# Tuning a minibinder for a Streptomyces anti-sigma factor antagonist

The target is an anti-sigma factor antagonist from Streptomyces, and the sequence used here may be just one domain of the protein. Its binding site is mostly helical, with nonpolar side chains flanked by charged ones.

Target sequence: MTPSPGPEAHTASDSAPQVDADSLLPTGPTLALASRRGPRHAVVAVDGAIDYHTAPQLLGHLATTEMQKVPLLILDLTQADFCDSSALGAFVEMHRRRSDAGHRFALTGVQPEVRRILELTRLTSVLPLHETVKDVLSED

Starting 67-residue minibinder: PFSLGSLEDMLRVAPLLVDFFNRNPDFSDDPEEAIEEFRRFLDQYEDVDPEVYEYAERLFREYLRQR

Co-folded model of the target and the binder:
């Protein structure tokens, strides 16, 4: 009887162990983020995949008090080699939060496949696409 | 009603389009063949809301028209 829910023991221990999910393990899927901040803007460069496992980490980083303080937050996706619907959800949620605060959120370097989807779904009306960080800053 | 301008409705459809483009990056240049490829892809999903299915197909047709 006990061996049928063998994976159940792992889930039952979720309340005790602190590091047991691949998103929390050093060898699991990770998202590398590099941030540069100035008094009027911040640039967050993304390296890797934005998907179900990593989108919460990205959203949490973008939502920190330090990132919320700047009037312009730029997400540089030049090195983001994969985005799925979880990534789109995170982008829209960040846009919504920043718009509610009277601040800007901009995407740059979006890969061709993701660009197609944003244009097709008309999400570019909410998430205007720019080619480079410099292009966004020249509008400010 | 289902609206192309509704952000919530767009987010219900976007996963289907994302998944199609990710799995079929070289779909046909011929619009009629591309539509059939997209329909076959959508048919793999058993629980898709009929309105979402129809909306996704209309968006894909519009994309093909504008390309």
């Amino acid at each position: 009887m006990t061996p049928s829910p063998g994976p159940e023991a792992h889930t039952a221990s979720d309340s005790a162990p602190q590091v047991d999910a691949d998103s929390l393990l050093p060898t699991g899927p990770t998202l590398a983020l590099a941030s540069r901040r100035g008094p009027r803007h911040a640039v967050v460069a993304v390296d890797g995949a934005i998907d179900y496992h990593t989108a919460p980490q990205l959203l949490g980083h973008l939502a920190t008090t330090e990132m919320q303080k700047v009037p312009l937050l730029i997400l540089d996706l030049t090195q983001a080699d994969f985005c799925d619907s979880s990534a789109l959800g995170a982008f829209v949620e960040m846009h919504r939060r920043r718009s509610d605060a009277g601040h800007r959120f901009a995407l740059t370097g979006v890969q061709p496949e993701v660009r197609r989807i944003l244009e097709l779904t008309r999400l570019t009306s909410v998430l205007p696409l720019h080619e480079t960080v410099k292009d966004v800053l020249s509008e400010d | 009603p289902f609206s192309l301008g509704s952000l919530e409705d767009m987010l219900r459809v976007a996963p289907l389009l994302v998944d199609f483009f990710n799995r079929n990056p070289d779909f046909s240049d011929d619009p009629e063949e591309a539509i059939e490829e997209f329909r076959r892809f959508l048919d793999q999903y058993e629980d898709v809301d009929p309105e979402v299915y129809e909306y996704a197909e209309r968006l894909f047709r519009e994309y093909l028209r504008q390309r």

On the target, L88, V92, I117, L120 and L123 supply nonpolar surface, with D84, R116 and R122 nearby. The binder meets it mainly through helix 1, with help from helix 3. Every structure and binding effect here is computed rather than measured. Each step alters the working design, the best one found up to that point.

## Step 1: L59K

After L59K, the binder is predicted to bind about as before. Its L59, in helix 3, only grazes target L120 and T121. Lysine rests against L120 and hydrogen-bonds to its backbone, but also brings a positive charge near target R122. The gain and the repulsion may cancel, and the change is not kept.

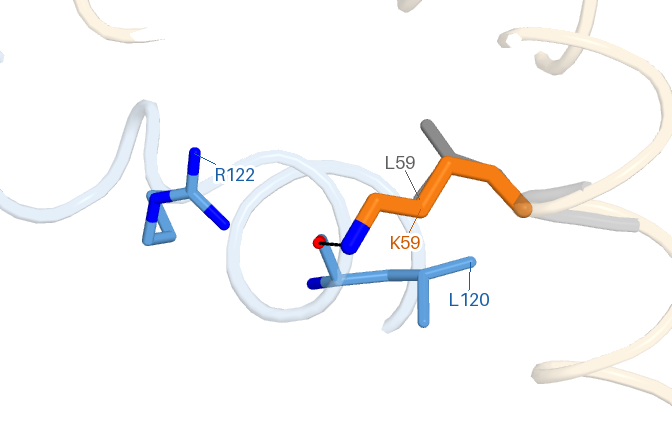
L59K near target L120 and R122, with the old binder laid onto the new pose; in all close-ups the old side chain is gray, the new one orange and target residues blue. Each close-up shows one of several predicted models, with close polar atoms joined by dashes; a bond that most other predictions lack is treated as absent in the text.

## Step 2: L7Y

L7Y is expected to leave binding roughly as is. Binder L7, early in helix 1, makes a nonpolar contact with target V92. The tyrosine variant cannot be placed reliably on the target, so this is weak evidence that a ring fits here. Leucine stays.

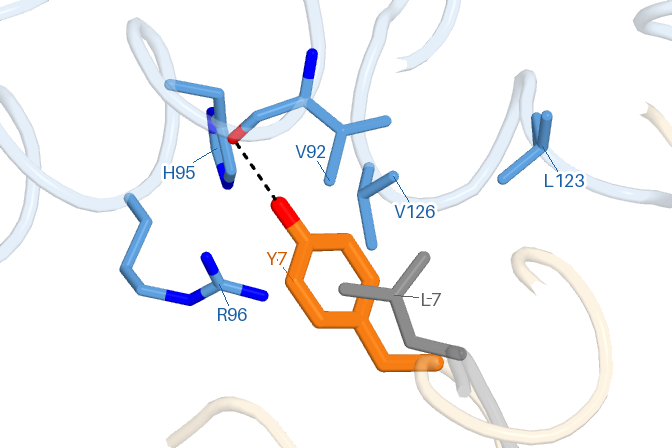
L7Y with target V92, R96, L123 and V126.

## Step 3: F21D

Once F21D is made, the modelled interaction is strengthened. Binder F21, in helix 1, lies against target I117 and L120. Aspartate gives up I117, still touches L120 and forms a salt bridge with target R116. Elsewhere, binder L11 gains contact with target L88 and G89, and binder F60 with L120. The benefit could come from the charge pair, the improved packing or both. F21D enters the working design.

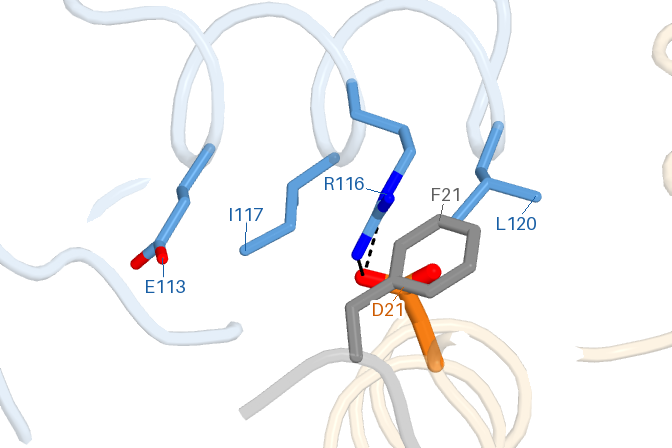
F21D with target E113, R116, I117 and L120.

## Step 4: L17S and F60Y

When L17S and F60Y are introduced, predicted binding is greatly weakened. Binder L17 in helix 1 covers target L120 and T121, while F60 in helix 3 also meets L120. Both changes add polarity around that leucine, and serine removes bulk as well, which may spoil its burial. No dependable pose emerges, and the pair is dropped.

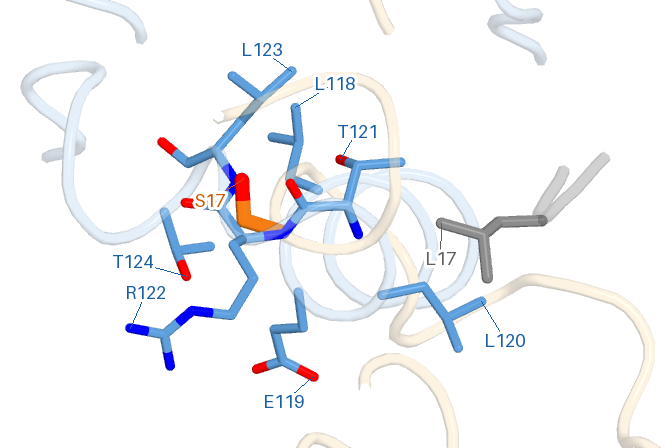
L17S near target L120 and T121, with the variant laid onto the earlier design's pose.

## Step 5: L7I and L11Y

After L7I and L11Y, the binder is predicted to bind far more loosely. Binder L7 touches target V92 and V126, and L11 fits over L88, G89 and V92. A glycine leaves a shallow hollow on a helix, which may suit leucine better than a long tyrosine. The variant's placement is uncertain, however, and either change could be responsible. Neither is kept.

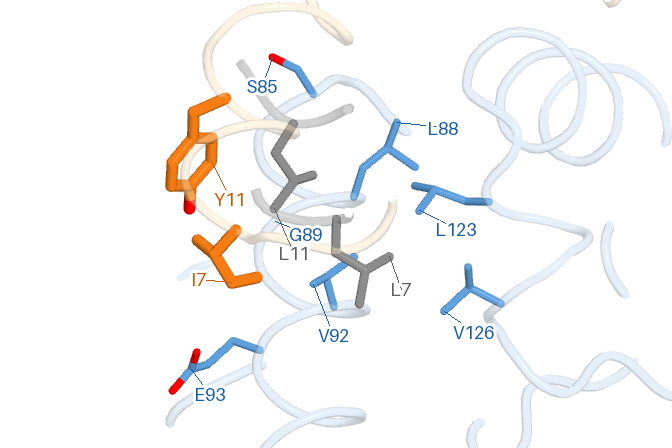
L7I and L11Y near target L88, G89, V92 and V126, with the variant laid onto the earlier design's pose.

## Step 6: L7V and D21F

L7V with D21F is expected to weaken binding. The shorter valine keeps target V126 but no longer reaches V92. Restoring phenylalanine trades the R116 salt bridge and L120 contact for I117, and the L11 and F60 contacts gained in step 3 partly disappear. Both changes have plausible costs, and the working design keeps L7 and D21.

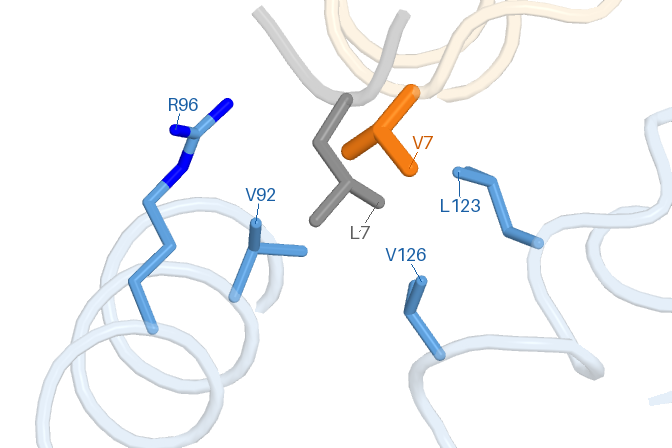
L7V with target V92, R96, L123 and V126.

## Step 7: L59K

Once L59K is made, now alongside D21, the modelled interaction is undermined. Binder L59 brushes target L120, T121 and R122, whereas lysine finds no lasting partner. The backbone hydrogen bond of step 1 is absent, so there may be nothing to offset a positive charge near R122. The same change can fare differently in a new background. Leucine stays.

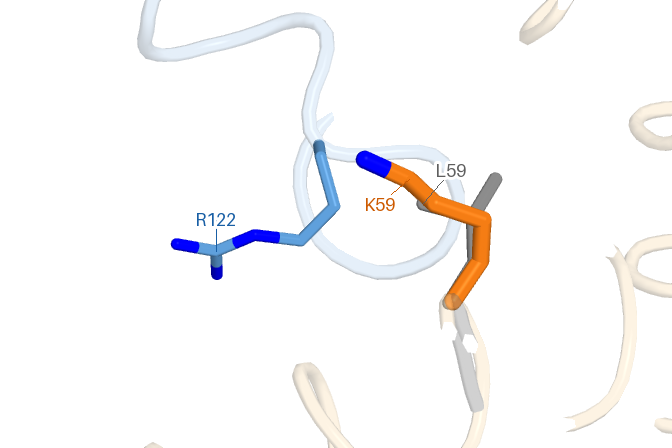
L59K near target R122, with the old binder laid onto the new pose.

## Step 8: L4Y and Y63L

When L4Y and Y63L are introduced, predicted binding is weakened. Binder L4 skims target R96, and tyrosine there makes no stable contact. In helix 3, Y63 meets target E119 and L120, while leucine meets R116, I117 and L120. The pose moves: helix 1 gains contact with target T121 and L123, but binder L7 leaves V92 and L11 leaves L88 and G89. That looks like a poor trade, and the pair is dropped.

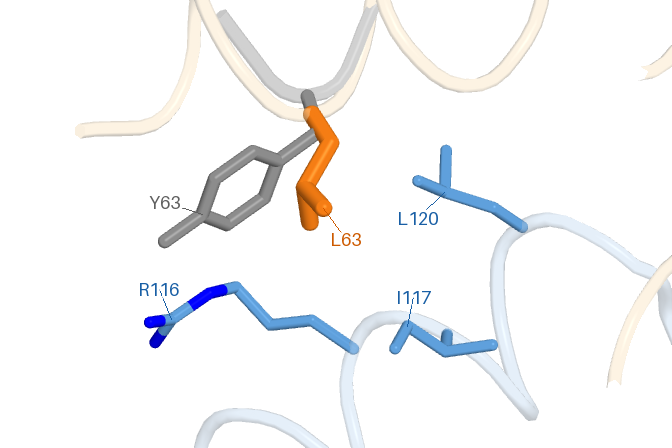
Y63L with target R116, I117 and L120, with the old binder laid onto the new pose.

## Step 9: D21G and E62L

After D21G and E62L, the binder is predicted to bind much as before. Binder D21 pairs with target R116, and E62 in helix 3 pairs with R122. Glycine only grazes I117 and L120, while leucine leans against R122. Losing these salt bridges at no net cost suggests that they are not essential, perhaps because water competes for exposed charges. The working design is unchanged.

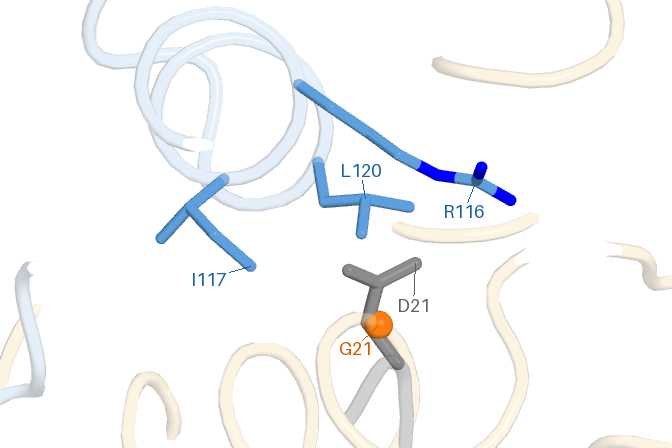
D21G with target R116, I117 and L120.

## Step 10: L17D and E62A

L17D with E62A is expected to weaken binding severely, and the variant has no reliable pose. Aspartate puts a charge where binder L17 covers target L120 and T121, and alanine removes the salt bridge to R122. Since step 9 tolerates losing that bridge, position 17 is the likelier culprit, though it is not tested alone. Both changes are discarded.

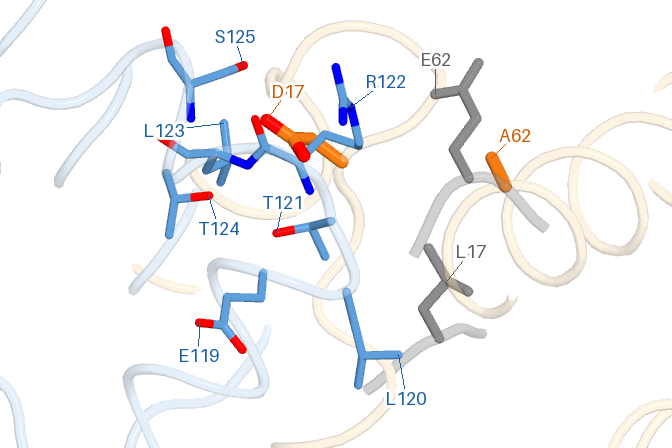
L17D and E62A near target L120, T121 and R122, with the variant laid onto the earlier design's pose.

## Step 11: P15N and L17S

Once P15N and L17S are made, the modelled interaction is badly undermined. Binder P15, in helix 1, rests on target S85, and L17 on L120 and T121. With no trustworthy pose, the new contacts are unknown. Another polar replacement of L17 accompanies a large loss, so asparagine itself is hard to judge. Neither change is kept.

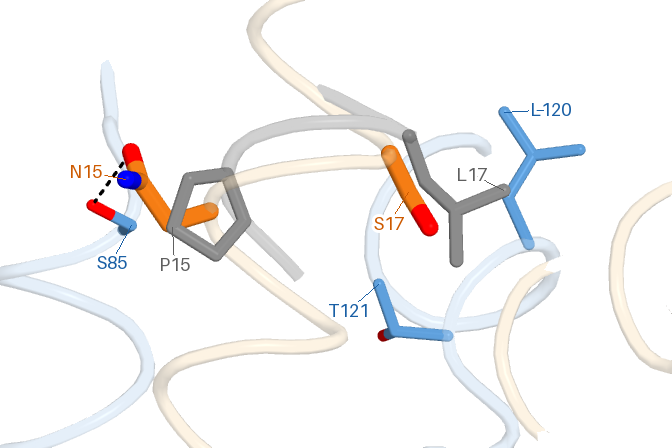
P15N and L17S with target S85, L120 and T121.

## Step 12: L11G and P15L

When L11G and P15L are introduced, predicted binding drops sharply. Glycine removes the side chain that covers target L88, G89 and V92, and it tends to destabilize helices. Leucine adds bulk beside target S85. Either could explain why the variant finds no clear placement, and the pair is dropped.

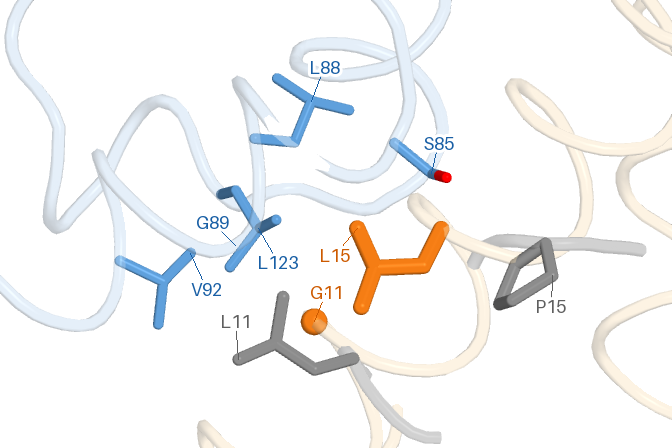
L11G and P15L with target S85, L88, G89 and V92.

## Step 13: M10Y

After M10Y, the binder is predicted to bind more loosely. Binder M10, in helix 1, lies along target R122. A rigid ring may fit poorly where flexible methionine can adapt, but the pose is too uncertain to confirm this. The change is not kept.

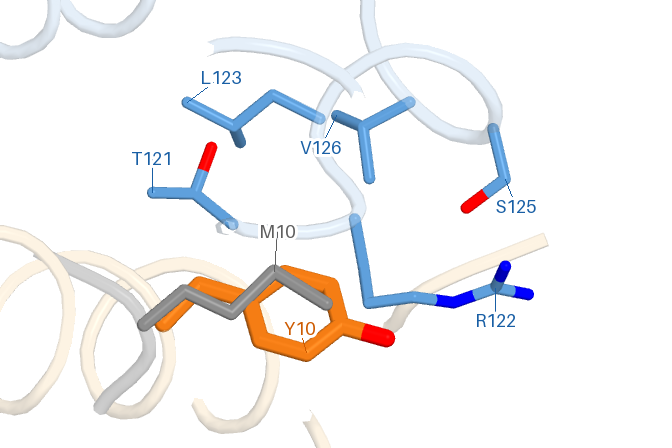
M10Y with target T121, R122, L123 and V126.

## Step 14: F2S and L11Y

F2S with L11Y is expected to weaken binding. Binder F2, in the opening loop, touches target V126, and L11 covers L88, G89 and V92. Neither replacement holds a contact with the target. Binder M10 picks up T121, apparently too little to repay the lost nonpolar packing. F2 and L11 stay.

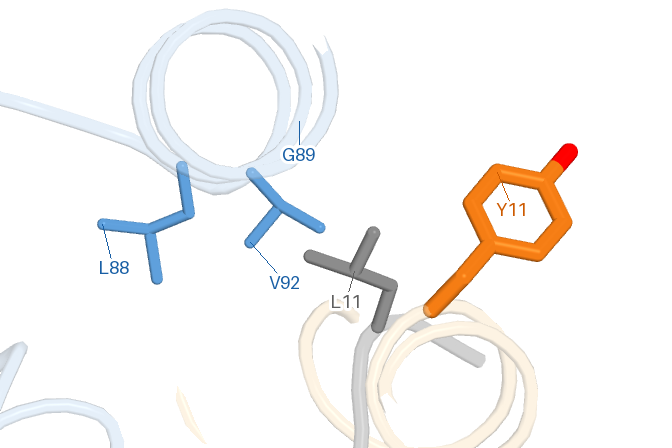
L11Y with target L88, G89 and V92.

## Step 15: L11N and P15H

Once L11N and P15H are made, the modelled interaction is severely undermined. Asparagine offers a polar amide to the nonpolar patch around target L88 and V92, and histidine replaces the proline beside S85. No reliable pose results. The pair is dropped, and the loss again hints that position 11 needs its leucine.

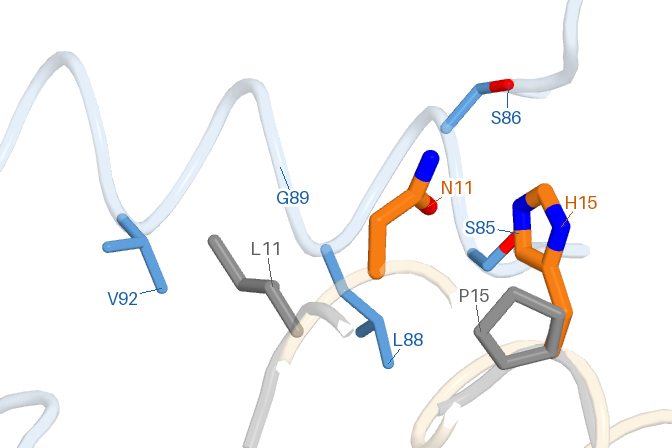
L11N and P15H near target S85, L88, G89 and V92, with the variant laid onto the earlier design's pose.

## Step 16: L7E and Y63Q

When L7E and Y63Q are introduced, predicted binding is far weaker. Glutamate brings a charge to the site beside target V92 and V126, while glutamine removes the ring that meets E119 and L120. Both helices probably lose nonpolar contact, although the variant cannot be positioned with confidence. Neither change is kept.

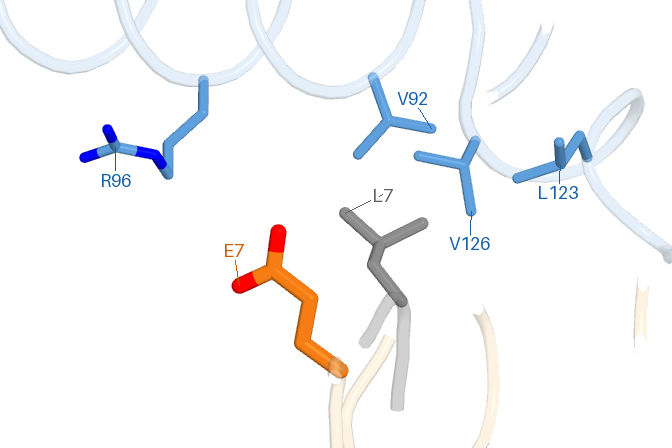
L7E near target V92, R96 and V126, with the variant laid onto the earlier design's pose.

## Step 17: F60Y

After F60Y alone, the binder is predicted to bind more loosely. Tyrosine touches target L120 just as phenylalanine does, but binder V18 loses target I117. The added hydroxyl may disturb how the helices sit. The loss is smaller than in step 4, suggesting that L17S adds to the damage there. F60 stays.

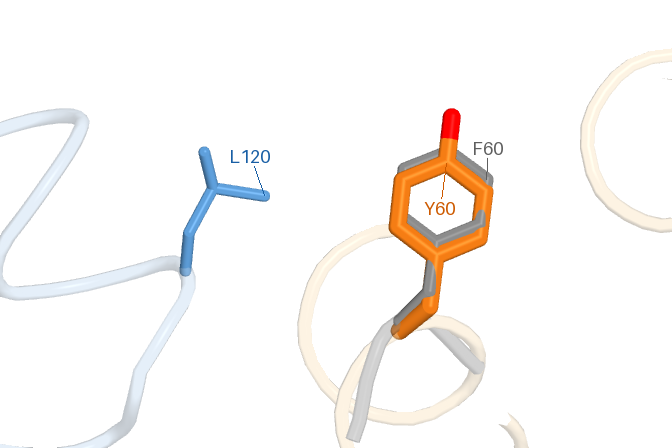
F60Y with target L120.

## Step 18: M10I and V18I

M10I with V18I is expected to improve binding. At binder position 10, isoleucine exchanges contact with target R122 for T121 and L123, a less polar surface that should suit it. At position 18, also in helix 1, the extra carbon keeps target I117 and reaches D84 and S85. Their separate contributions are unknown, and both changes enter the working design.

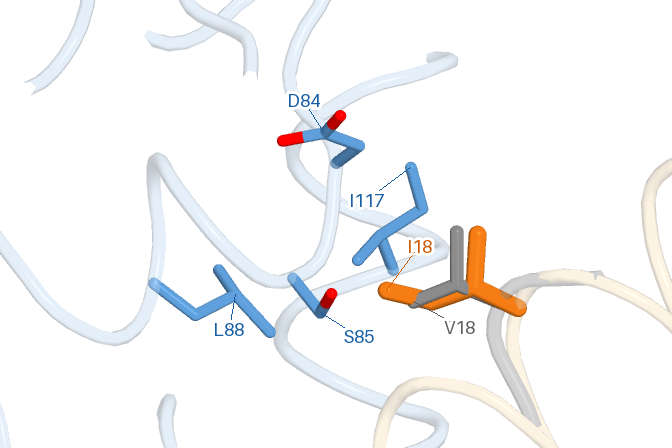
V18I with target D84, S85, L88 and I117.

## Step 19: P15Q and I18V

Once P15Q and I18V are made, the modelled interaction is greatly strengthened. Binder P15 merely rests on target S85, whereas glutamine hydrogen-bonds to its backbone and touches both S85 and L88. Replacing proline may also make helix 1 more regular. At position 18, valine keeps D84 and I117 and exchanges S85 for L88.

The pose shifts as well. Binder A14 gains target T121, L17 moves from T121 to I117, and L7 loses V126. Binder D21 gives up its R116 salt bridge, and D19 comes near the like-charged target D84. The new fit apparently outweighs these costs, though neither change can take sole credit. Both are kept.

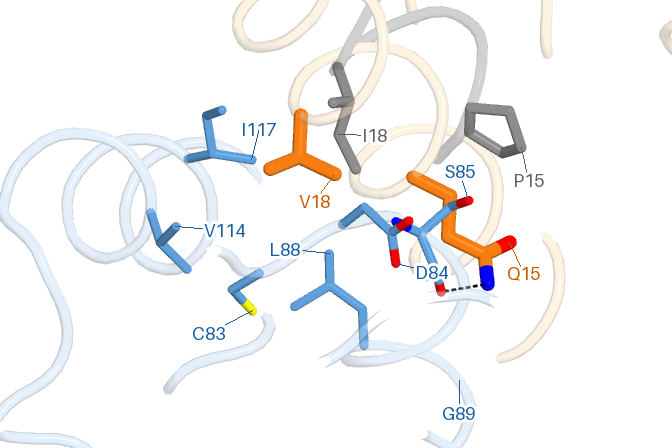
P15Q and I18V with target D84, S85, L88 and I117.

## The resulting design

The best design overall comes from step 19. It differs from the start by M10I, P15Q and F21D, since position 18 is back to valine. It is predicted to bind far better than the starting design, with a confidently modelled interface.

Final sequence: PFSLGSLEDILRVAQLLVDFDNRNPDFSDDPEEAIEEFRRFLDQYEDVDPEVYEYAERLFREYLRQR

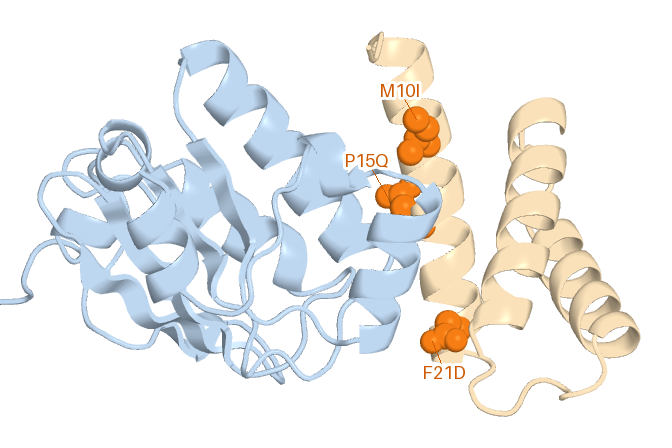
The final complex, with the target pale blue, the binder pale orange and side chains that differ from the start as orange spheres.

## What this target wants from a binder

The predictions favor a nonpolar face along binder helix 1. L7 meets target V92, L11 covers L88, G89 and V92, and I10 lies against T121 and L123. Small A14 sits by T121, while L17 and V18 meet I117. Binder F2 reaches V126, and L59 and Y63 in helix 3 surround L120. At position 60, phenylalanine is favored over tyrosine.

Polar side chains appear most useful where they can hydrogen-bond to the target's backbone, as binder Q15 and D19 do at S85 and N22 does at C83. Binder E8 pairs with target R96 in the final model, but the salt bridges to R116 and R122 seem dispensable. Aspartate is favored over phenylalanine at position 21, although its charge may not be the reason.

The predictions argue against polar residues at binder position 17, replacing leucine at 11, tyrosine at 10 and, once D21 is present, lysine at 59. The evidence at 11 and 17 comes from paired changes, but it consistently favors keeping the nonpolar center intact and adding hydrogen bonds at its edge.